Substitutions in a minibinder against a Methylobacterium ferredoxin

The target is a (2Fe-2S) ferredoxin from Methylobacterium.

Target sequence: MSKAEVTKRGPVKGTAKGTAKAATAPFAEIVMVCAKCAKRQGIGAKAVRGGLRRALKADRRGRKVRVVETGCLGLCPKRSLTLATAGSLGAGRLLVLDPALEPAAMLDALLPGRNPGALP

Starting binder sequence: YLMARIKREAAEIVANAHSDGEVVDGARELVKKYHKNRAIAAGKVAYQLAQRGNEDLAEAIVKRFG

A model of the two together, with the target as the first chain:
């Protein structure tokens, strides 16, 4: 049980680009959909979650992503959905998205670090 | 601040737990303590679990307590 031992350090190539460099690296992420915001928009959290789950099945980068309906996230915009990821909550951020967005576009906003051009 | 406290306490829960059950118990207490921000509290515990590769428990925590 060597916690200090780096088990993946063996033949790893480091940050070589254009090959195994995170192009297919799965990551664990939990997407949270505020049920109150979705209900307020007349859509329902189930519909938002279902669309996101469909888009995730088509997105190879999102295989380790789970979508969960939650209670209030503390921001209740009048005409938008409030979402978060476990990662964005770690950074203290909530995402406010247009309910008319395509689910794939919502995923692009929700999965930071995969689309640096769209996010800081 | 409040978010930093919740984050720190969530990290302590996950780091100190010796079983999934201890994580669940800790998350339940965290959500109770920070009930106004329960979804955030559950999410921060889930973040710690996901960082350690325990995606199933992370999802369960948010489903149960978020």
């Amino acid at each position: 049980m060597s916690k200090a031992e780096v088990t993946k350090r063996g033949p790893v190539k480091g940050t070589a680009k254009g090959t195994a460099k995170a192009a297919t690296a799965p990551f664990a992420e939990i997407v949270m959909v505020c049920a109150k915001c979705a209900k307020r928009q007349g859509i329902g959290a189930k519909a938002v979650r279902g669309g996101l789950r469909r888009a995730l099945k088509a997105d190879r980068r999102g295989r380790k992503v789970r979508v969960v309906e939650t209670g209030c996230l503390g921001l209740c915009p009048k005409r938008s959905l409030t979402l978060a990821t476990a990662g964005s909550l770690g950074a203290g951020r909530l995402l406010v998205l247009d309910p008319a967005l395509e689910p794939a576009a919502m995923l692009d906003a929700l999965l930071p670090g995969r689309n640096p051009g769209a996010l800081p | 601040y409040l978010m930093a406290r919740i984050k720190r306490e969530a990290a302590e829960i996950v780091a100190n737990a010796h079983s999934d059950g201890e994580v669940v118990d800790g998350a339940r207490e965290l959500v109770k303590k920070y009930h106004k921000n329960r979804a955030i509290a559950a999410g921060k515990v889930a973040y710690q679990l996901a960082q350690r590769g325990n995606e199933d428990l992370a999802e369960a925590i948010v489903k149960r307590f978020g």

Every structure and every effect on binding described here is computed, not measured.

1. Q: What does K7H, in the binder's first helix, do? A: Predicted binding is about the same. Binder Lys7 hydrogen bonds to the backbone of target Gly90, whereas histidine only grazes that residue, so the bond seems to contribute little here. The starting design remains the parent sequence, on which the next substitutions are made.

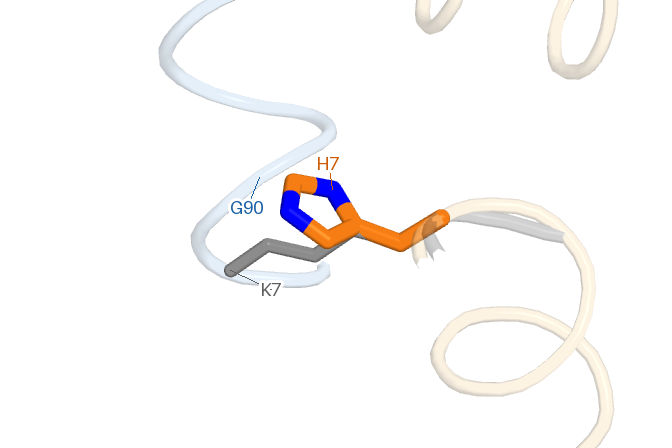
K7H beside target Gly90, with the old binder overlaid on the new pose, the old side chain gray, the new one orange and the target blue. The close-ups each come from a single predicted structure, whose polar contacts are dashed; the discussion ignores those that don't recur across predictions.

2. Q: How does a design with Y47Q, E55F and A58P fare? A: Its predicted binding is weaker. In the parent sequence, Tyr47 lies against target Ala86 and Gly87, Glu55 meets target Ala28 and forms a salt bridge with target Lys64, and Ala58 rests on target Ile30. The design cannot be placed reliably on the target. Lost ring packing, lost charge or a proline straining helix 4 could each be responsible.

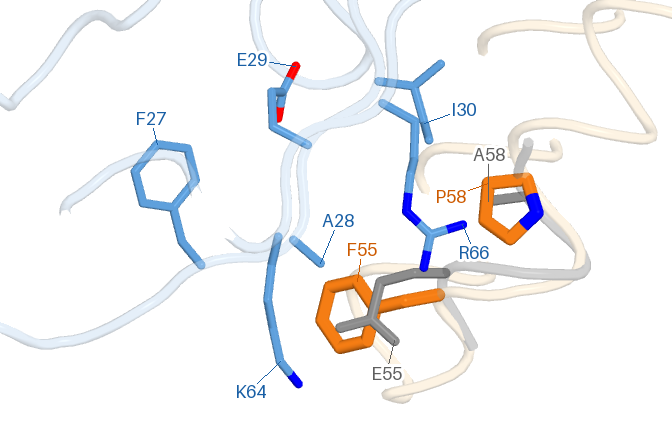
E55F and A58P on the parent's pose, near target Ala28, Ile30, Lys64 and Arg66.

3. Q: What follows from combining K7T, K63L and G66Y? A: Binding is predicted to be weaker. Beforehand, binder Lys7 bonds to target Gly90, Lys63 leans on target Val68, and Gly66 shares a backbone hydrogen bond with target Gly71. The new pose is uncertain. Since position 7 tolerates histidine, suspicion falls more on the other two substitutions, though neither is tested alone.

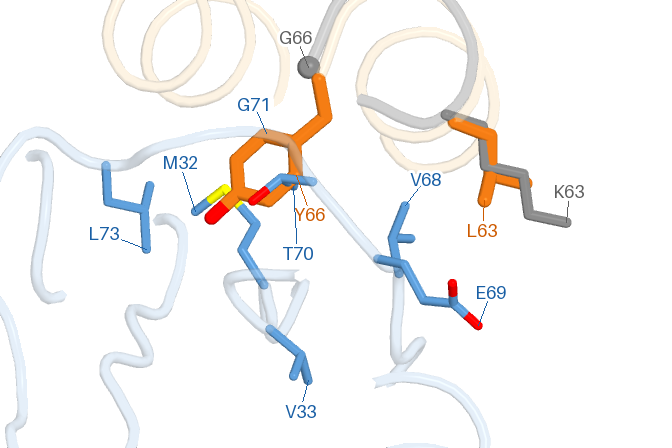
G66Y and K63L on the parent's pose, near target Val68, Thr70 and Gly71.

4. Q: What happens with E55R alone, in helix 4? A: Predicted binding weakens. The binder's glutamate pairs with target Lys64 and touches target Ala28, while the arginine design has no dependable pose. A likely reason is that a positive side chain now faces a positive patch, formed by target Lys64 and Arg66.

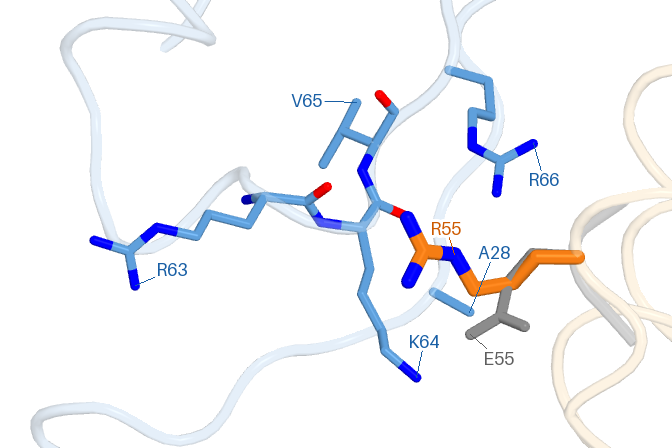
E55R on the parent's pose, near target Ala28, Arg63, Lys64 and Arg66.

5. Q: How do R38Q, A46G and Y47R in helix 3 affect the design? A: They make predicted binding weaker. Binder Arg38 only skims target Gly71, as Ala46 does target Ile30 and Ala86, while Tyr47 covers target Ala86 and Gly87. The new contacts cannot be trusted. Removing the aromatic ring may hurt, and glycine may loosen the helix.

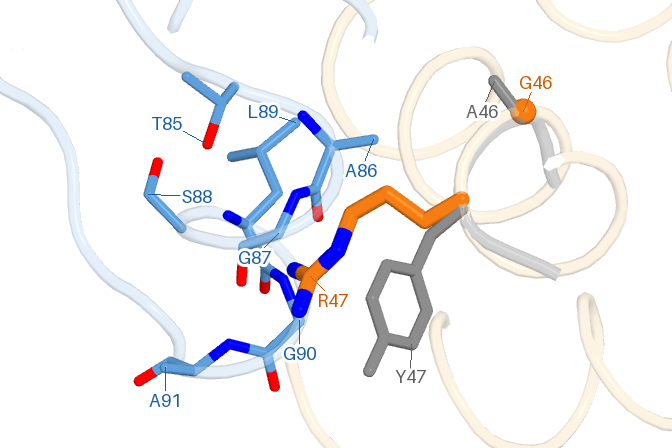
Y47R and A46G on the parent's pose, along target Thr85 to Ala91.

6. Q: What is the effect of Y1S with K44V? A: Predicted binding is stronger, and this design becomes the parent sequence. Binder position 1 has no lasting target contact before or after. In helix 3, Lys44 hydrogen bonds to the backbone of target Leu89, which valine merely brushes. A nonpolar neighbor may suit that leucine, but the contacts do not clearly explain the gain or assign it to either substitution.

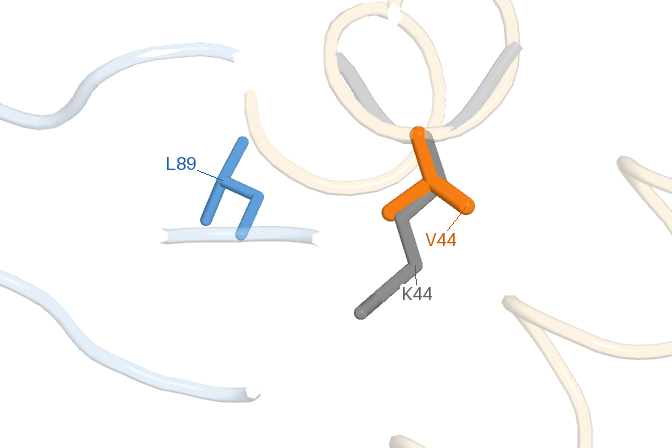
K44V beside target Leu89, with the old binder overlaid on the new pose.

7. Q: What does G43L, also in helix 3, do? A: It leaves predicted binding much weaker. Binder Gly43 sits just within reach of target Met32, Ala86 and Leu89, and with leucine no convincing complex emerges. The helix probably passes too close to the target here to fit a large side chain, even a hydrophobic one.

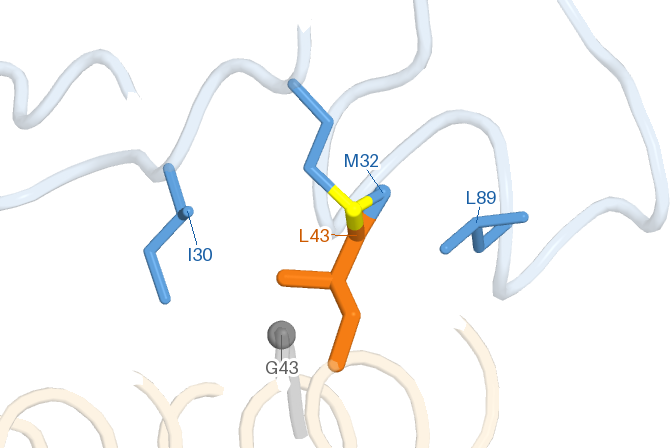
G43L with target Ile30, Met32 and Leu89.

8. Q: How does the pair D56Q and G66Q compare with the parent sequence? A: Its predicted binding is weaker. Binder Asp56 forms a salt bridge with target Arg66, which neutral glutamine gives up. At the binder's end, Gln66 rests against target Thr70 but loses the backbone bond to target Gly71. Binder Val44 also settles onto target Leu89, yet the added packing apparently fails to repay the lost polar contacts.

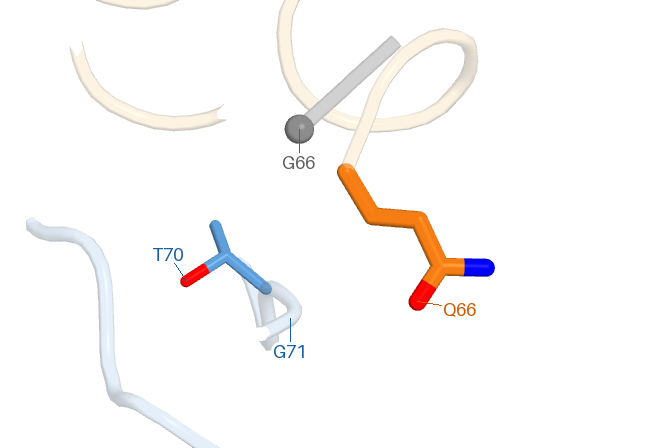
G66Q near target Thr70 and Gly71, with the old binder overlaid on the new pose.

9. Q: What comes of V44L alone? A: Predicted binding becomes much stronger, and the substitution is carried forward. Where valine scarcely reaches target Leu89, leucine packs against it, and binder Met3 gains contact with target Gly92. The longer nonpolar side chain probably fills the space better, and leucine also favors a helix more than valine does.

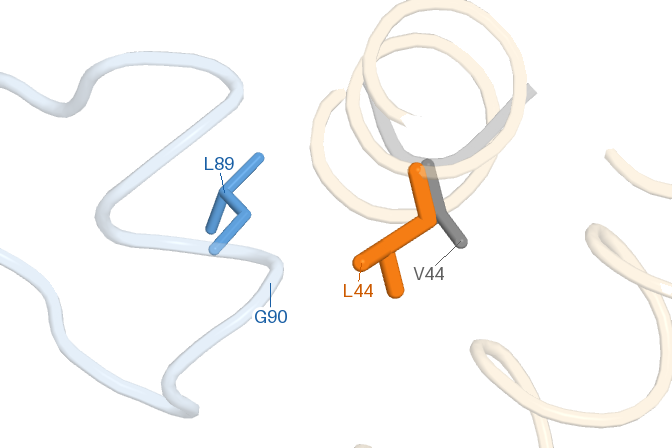
V44L with target Leu89 and Gly90.

10. Q: What do A39W and G66S do together? A: Much weaker binding is predicted, with no reliable pose. Binder Ala39 is lightly touched by target Met32 and the stretch from Thr70 to Leu73, and binder Gly66 bonds to the backbone of target Gly71. Tryptophan plausibly overfills the enclosed space around the alanine, although this design does not separate the two substitutions.

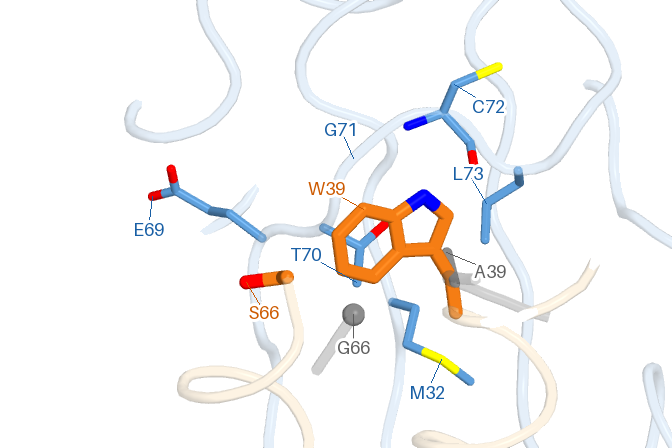
A39W and G66S with target Met32 and Glu69 to Leu73.

11. Q: How does a design with L44M, Q51M and D56E perform? A: Predicted binding is much weaker. Methionine at binder position 44 still meets target Leu89, and position 51 has no steady contact either way. Glu56 keeps the charge of aspartate but loses the salt bridge to target Arg66, and binder Ala58 leaves target Ile30. Side-chain length at 56 or shape at 44 may therefore matter, even when the chemistry is conserved.

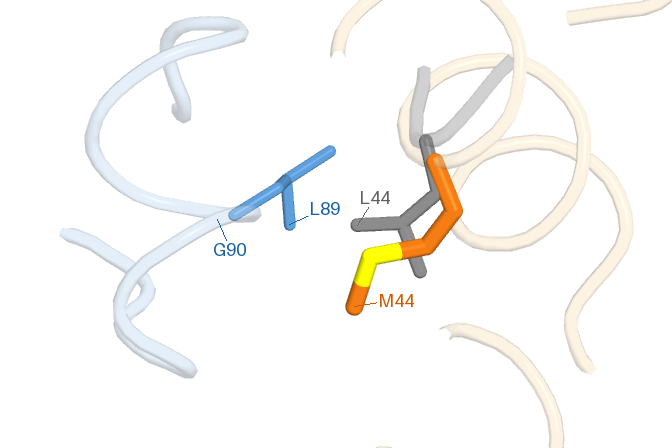
L44M with target Leu89 and Gly90.

12. Q: What results from A46G, Y47W and A58R? A: This design has much weaker predicted binding. In the parent sequence, Ala46 grazes target Ala86, Tyr47 lies across target Ala86, Gly87 and Gly90, and Ala58 meets target Ile30. The new arrangement is unresolved. The two larger side chains may crowd the interface, and glycine may destabilize helix 3.

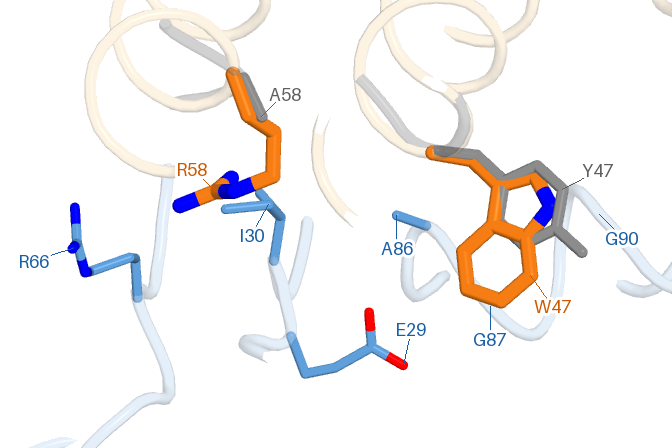
Y47W and A58R on the parent's pose, near target Ile30, Arg66, Ala86, Gly87 and Gly90.

13. Q: What if the binder takes two glutamines, K7Q and L44Q? A: Predicted binding turns much weaker. Gln7 keeps the hydrogen bond to target Gly90 but not lysine's packing there. Gln44 still lies against target Leu89 and adds a bond to its backbone, so the contacts alone explain little. Given the tolerance of K7H, the likelier cost is a polar amide taking leucine's place in a hydrophobic contact.

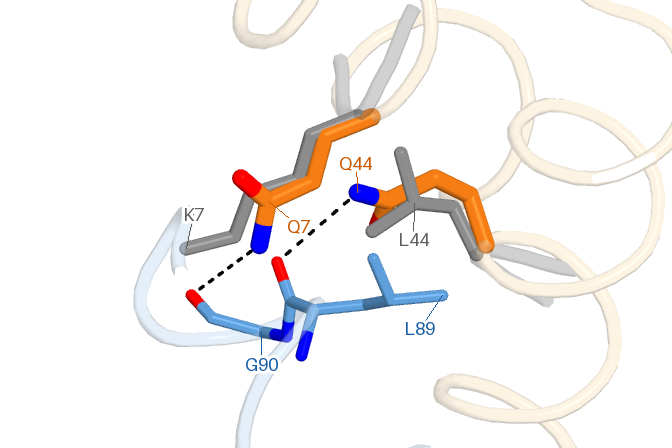
L44Q and K7Q with target Leu89 and Gly90.

14. Q: How do A50L, Q51K and G66S change things? A: Predicted binding is much stronger, and all three enter the parent sequence. Binder Ala50 hardly reaches target Ala28, whereas Leu50 extends from helix 3 over target Ala28, Glu29 and Ile30. Binder position 51 still has no steady partner, and Ser66 keeps the backbone bond to target Gly71 while adding contact with target Thr70. Elsewhere, binder Glu55 gains a salt bridge and a backbone hydrogen bond with target Arg66, and binder Val62 replaces Ala58 against target Ile30. Leucine filling a gap is a plausible cause, but it is not tested alone.

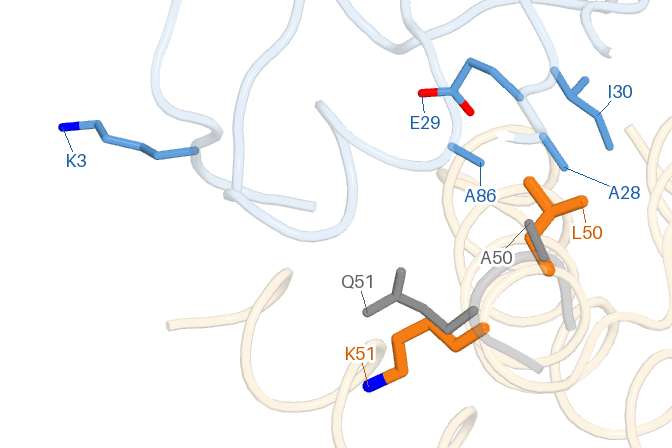
A50L and Q51K with target Ala28, Glu29 and Ile30.

15. Q: What does M3F in helix 1 do? A: Predicted binding is essentially unchanged, so the parent sequence keeps Met3. Phenylalanine preserves methionine's contact with target Gly92 and also reaches target Leu89. An additional hydrophobic contact does not necessarily improve a design.

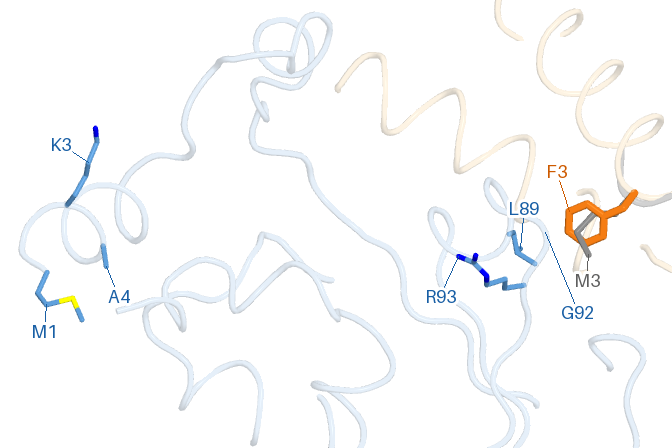
M3F with target Leu89, Gly92 and Arg93.

16. Q: What happens with E12R and S66G? A: Predicted binding stays about level, and neither is kept. Binder position 12 has no stable target contact with either charge. Glycine at 66 loses the packing on target Thr70 but retains the backbone bond to target Gly71. This suggests that serine accounts for little of the gain in design 14 or the loss in design 10.

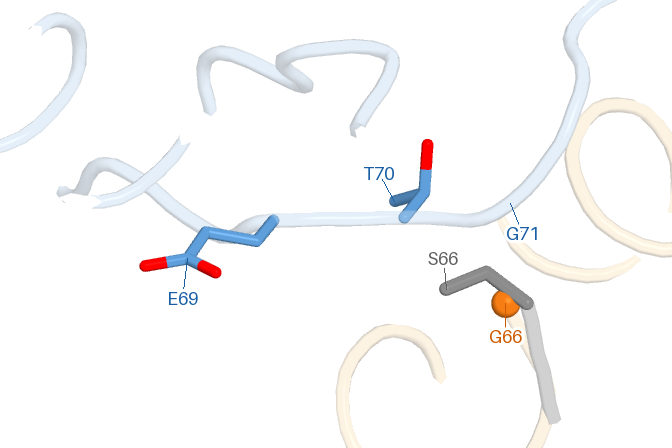
S66G with target Glu69, Thr70 and Gly71.

17. Q: How does the binder respond to M3T, Y47H and L50R? A: Its predicted binding is much weaker, and its placement becomes uncertain. All three replaced residues pack on the target: Met3 on target Gly92, Tyr47 on target Ala86, Gly87 and Gly90, and Leu50 on target Ala28 to Ile30. More polar side chains probably suit these largely nonpolar contacts poorly, though their separate effects are unknown.

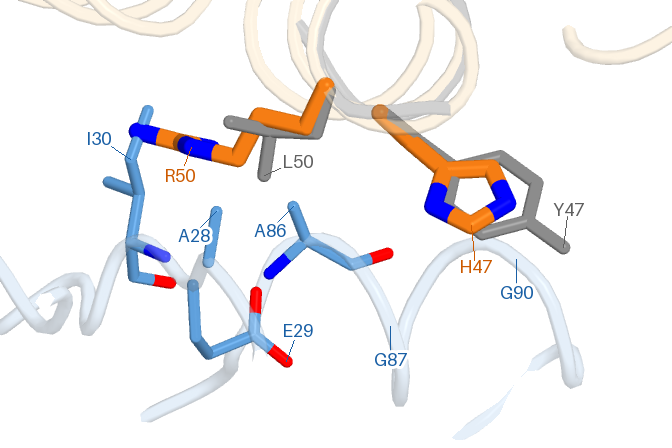
L50R and Y47H on the parent's pose, near target Ala28, Ile30, Ala86 and Gly87.

18. Q: What is the effect of L2R in helix 1? A: There is no appreciable change in predicted binding, and the parent sequence stands. Neither leucine nor arginine holds a contact with the target, which probably explains why such different side chains serve equally.

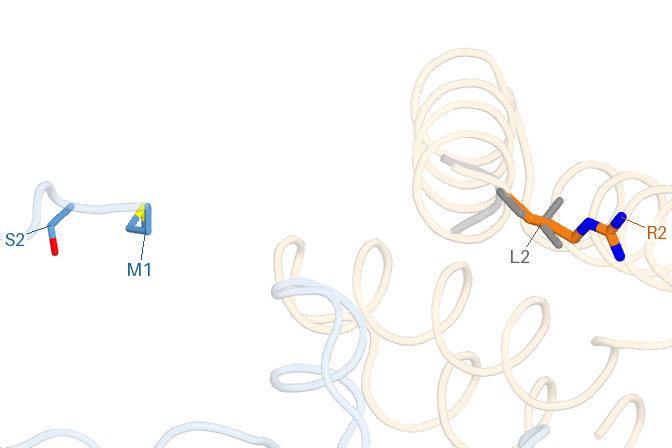
L2R with target Met1 and Ser2.

19. Q: What about L2R together with N37D? A: Predicted binding is again similar, and neither substitution is adopted. Binder position 2 and loop position 37 lack persistent target contacts before and after, so their new charges appear to matter little.

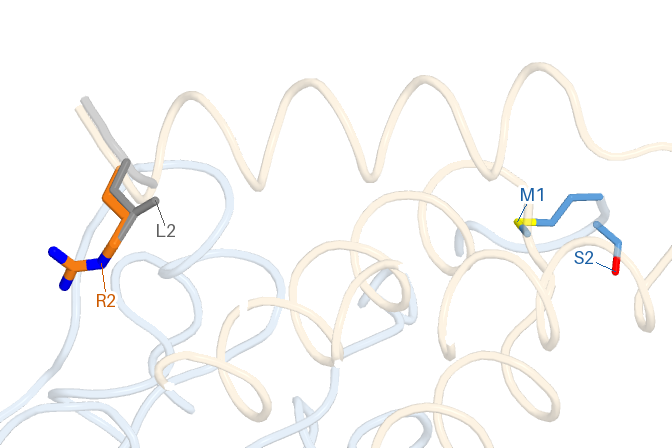
L2R in the paired design, with target Met1 and Ser2.

The best design overall is design 14, which differs from the start by Y1S, K44L, A50L, Q51K and G66S. Its predicted binding is much stronger than that of the start, and its interface is modelled with confidence.

Final binder sequence: SLMARIKREAAEIVANAHSDGEVVDGARELVKKYHKNRAIAAGLVAYQLLKRGNEDLAEAIVKRFS

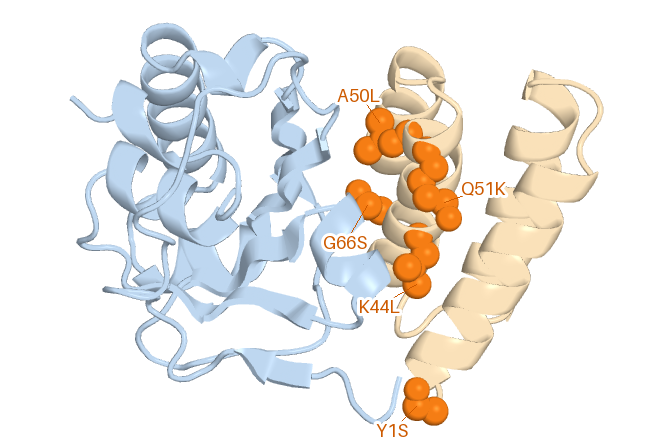
The whole final complex, with the target pale blue, the binder pale orange and the side chains that differ from the start as orange spheres.

The predictions favor a binder whose helices 3 and 4 carry the interface. Helix 3 supplies hydrophobic packing: Ile40 on target Leu73, Leu44 on target Leu89, Tyr47 across target Ala86, Gly87 and Gly90, and Leu50 over target Ala28 to Ile30. Leucine at 44 has the most direct support, while the case for tyrosine at 47 and leucine at 50 rests on combined substitutions.

On helix 4, the predictions favor acidic side chains facing the target's Lys64 and Arg66. Binder Glu55 pairs with both, and Asp56 and Glu59 pair with the arginine. Further along, binder Val62 provides nonpolar packing against target Ile30, Met32 and Val68. Glycine or serine at binder position 66 preserves the backbone bond to target Gly71. Helix 1 appears more tolerant of substitution.

The predictions argue against bulk at binder position 43 and a positive charge at 55. With less certainty, because other substitutions accompany them, they also disfavor bulk at 39, a polar side chain at 44, replacing Tyr47 or Asp56, glycine at 46, and proline or arginine at 58.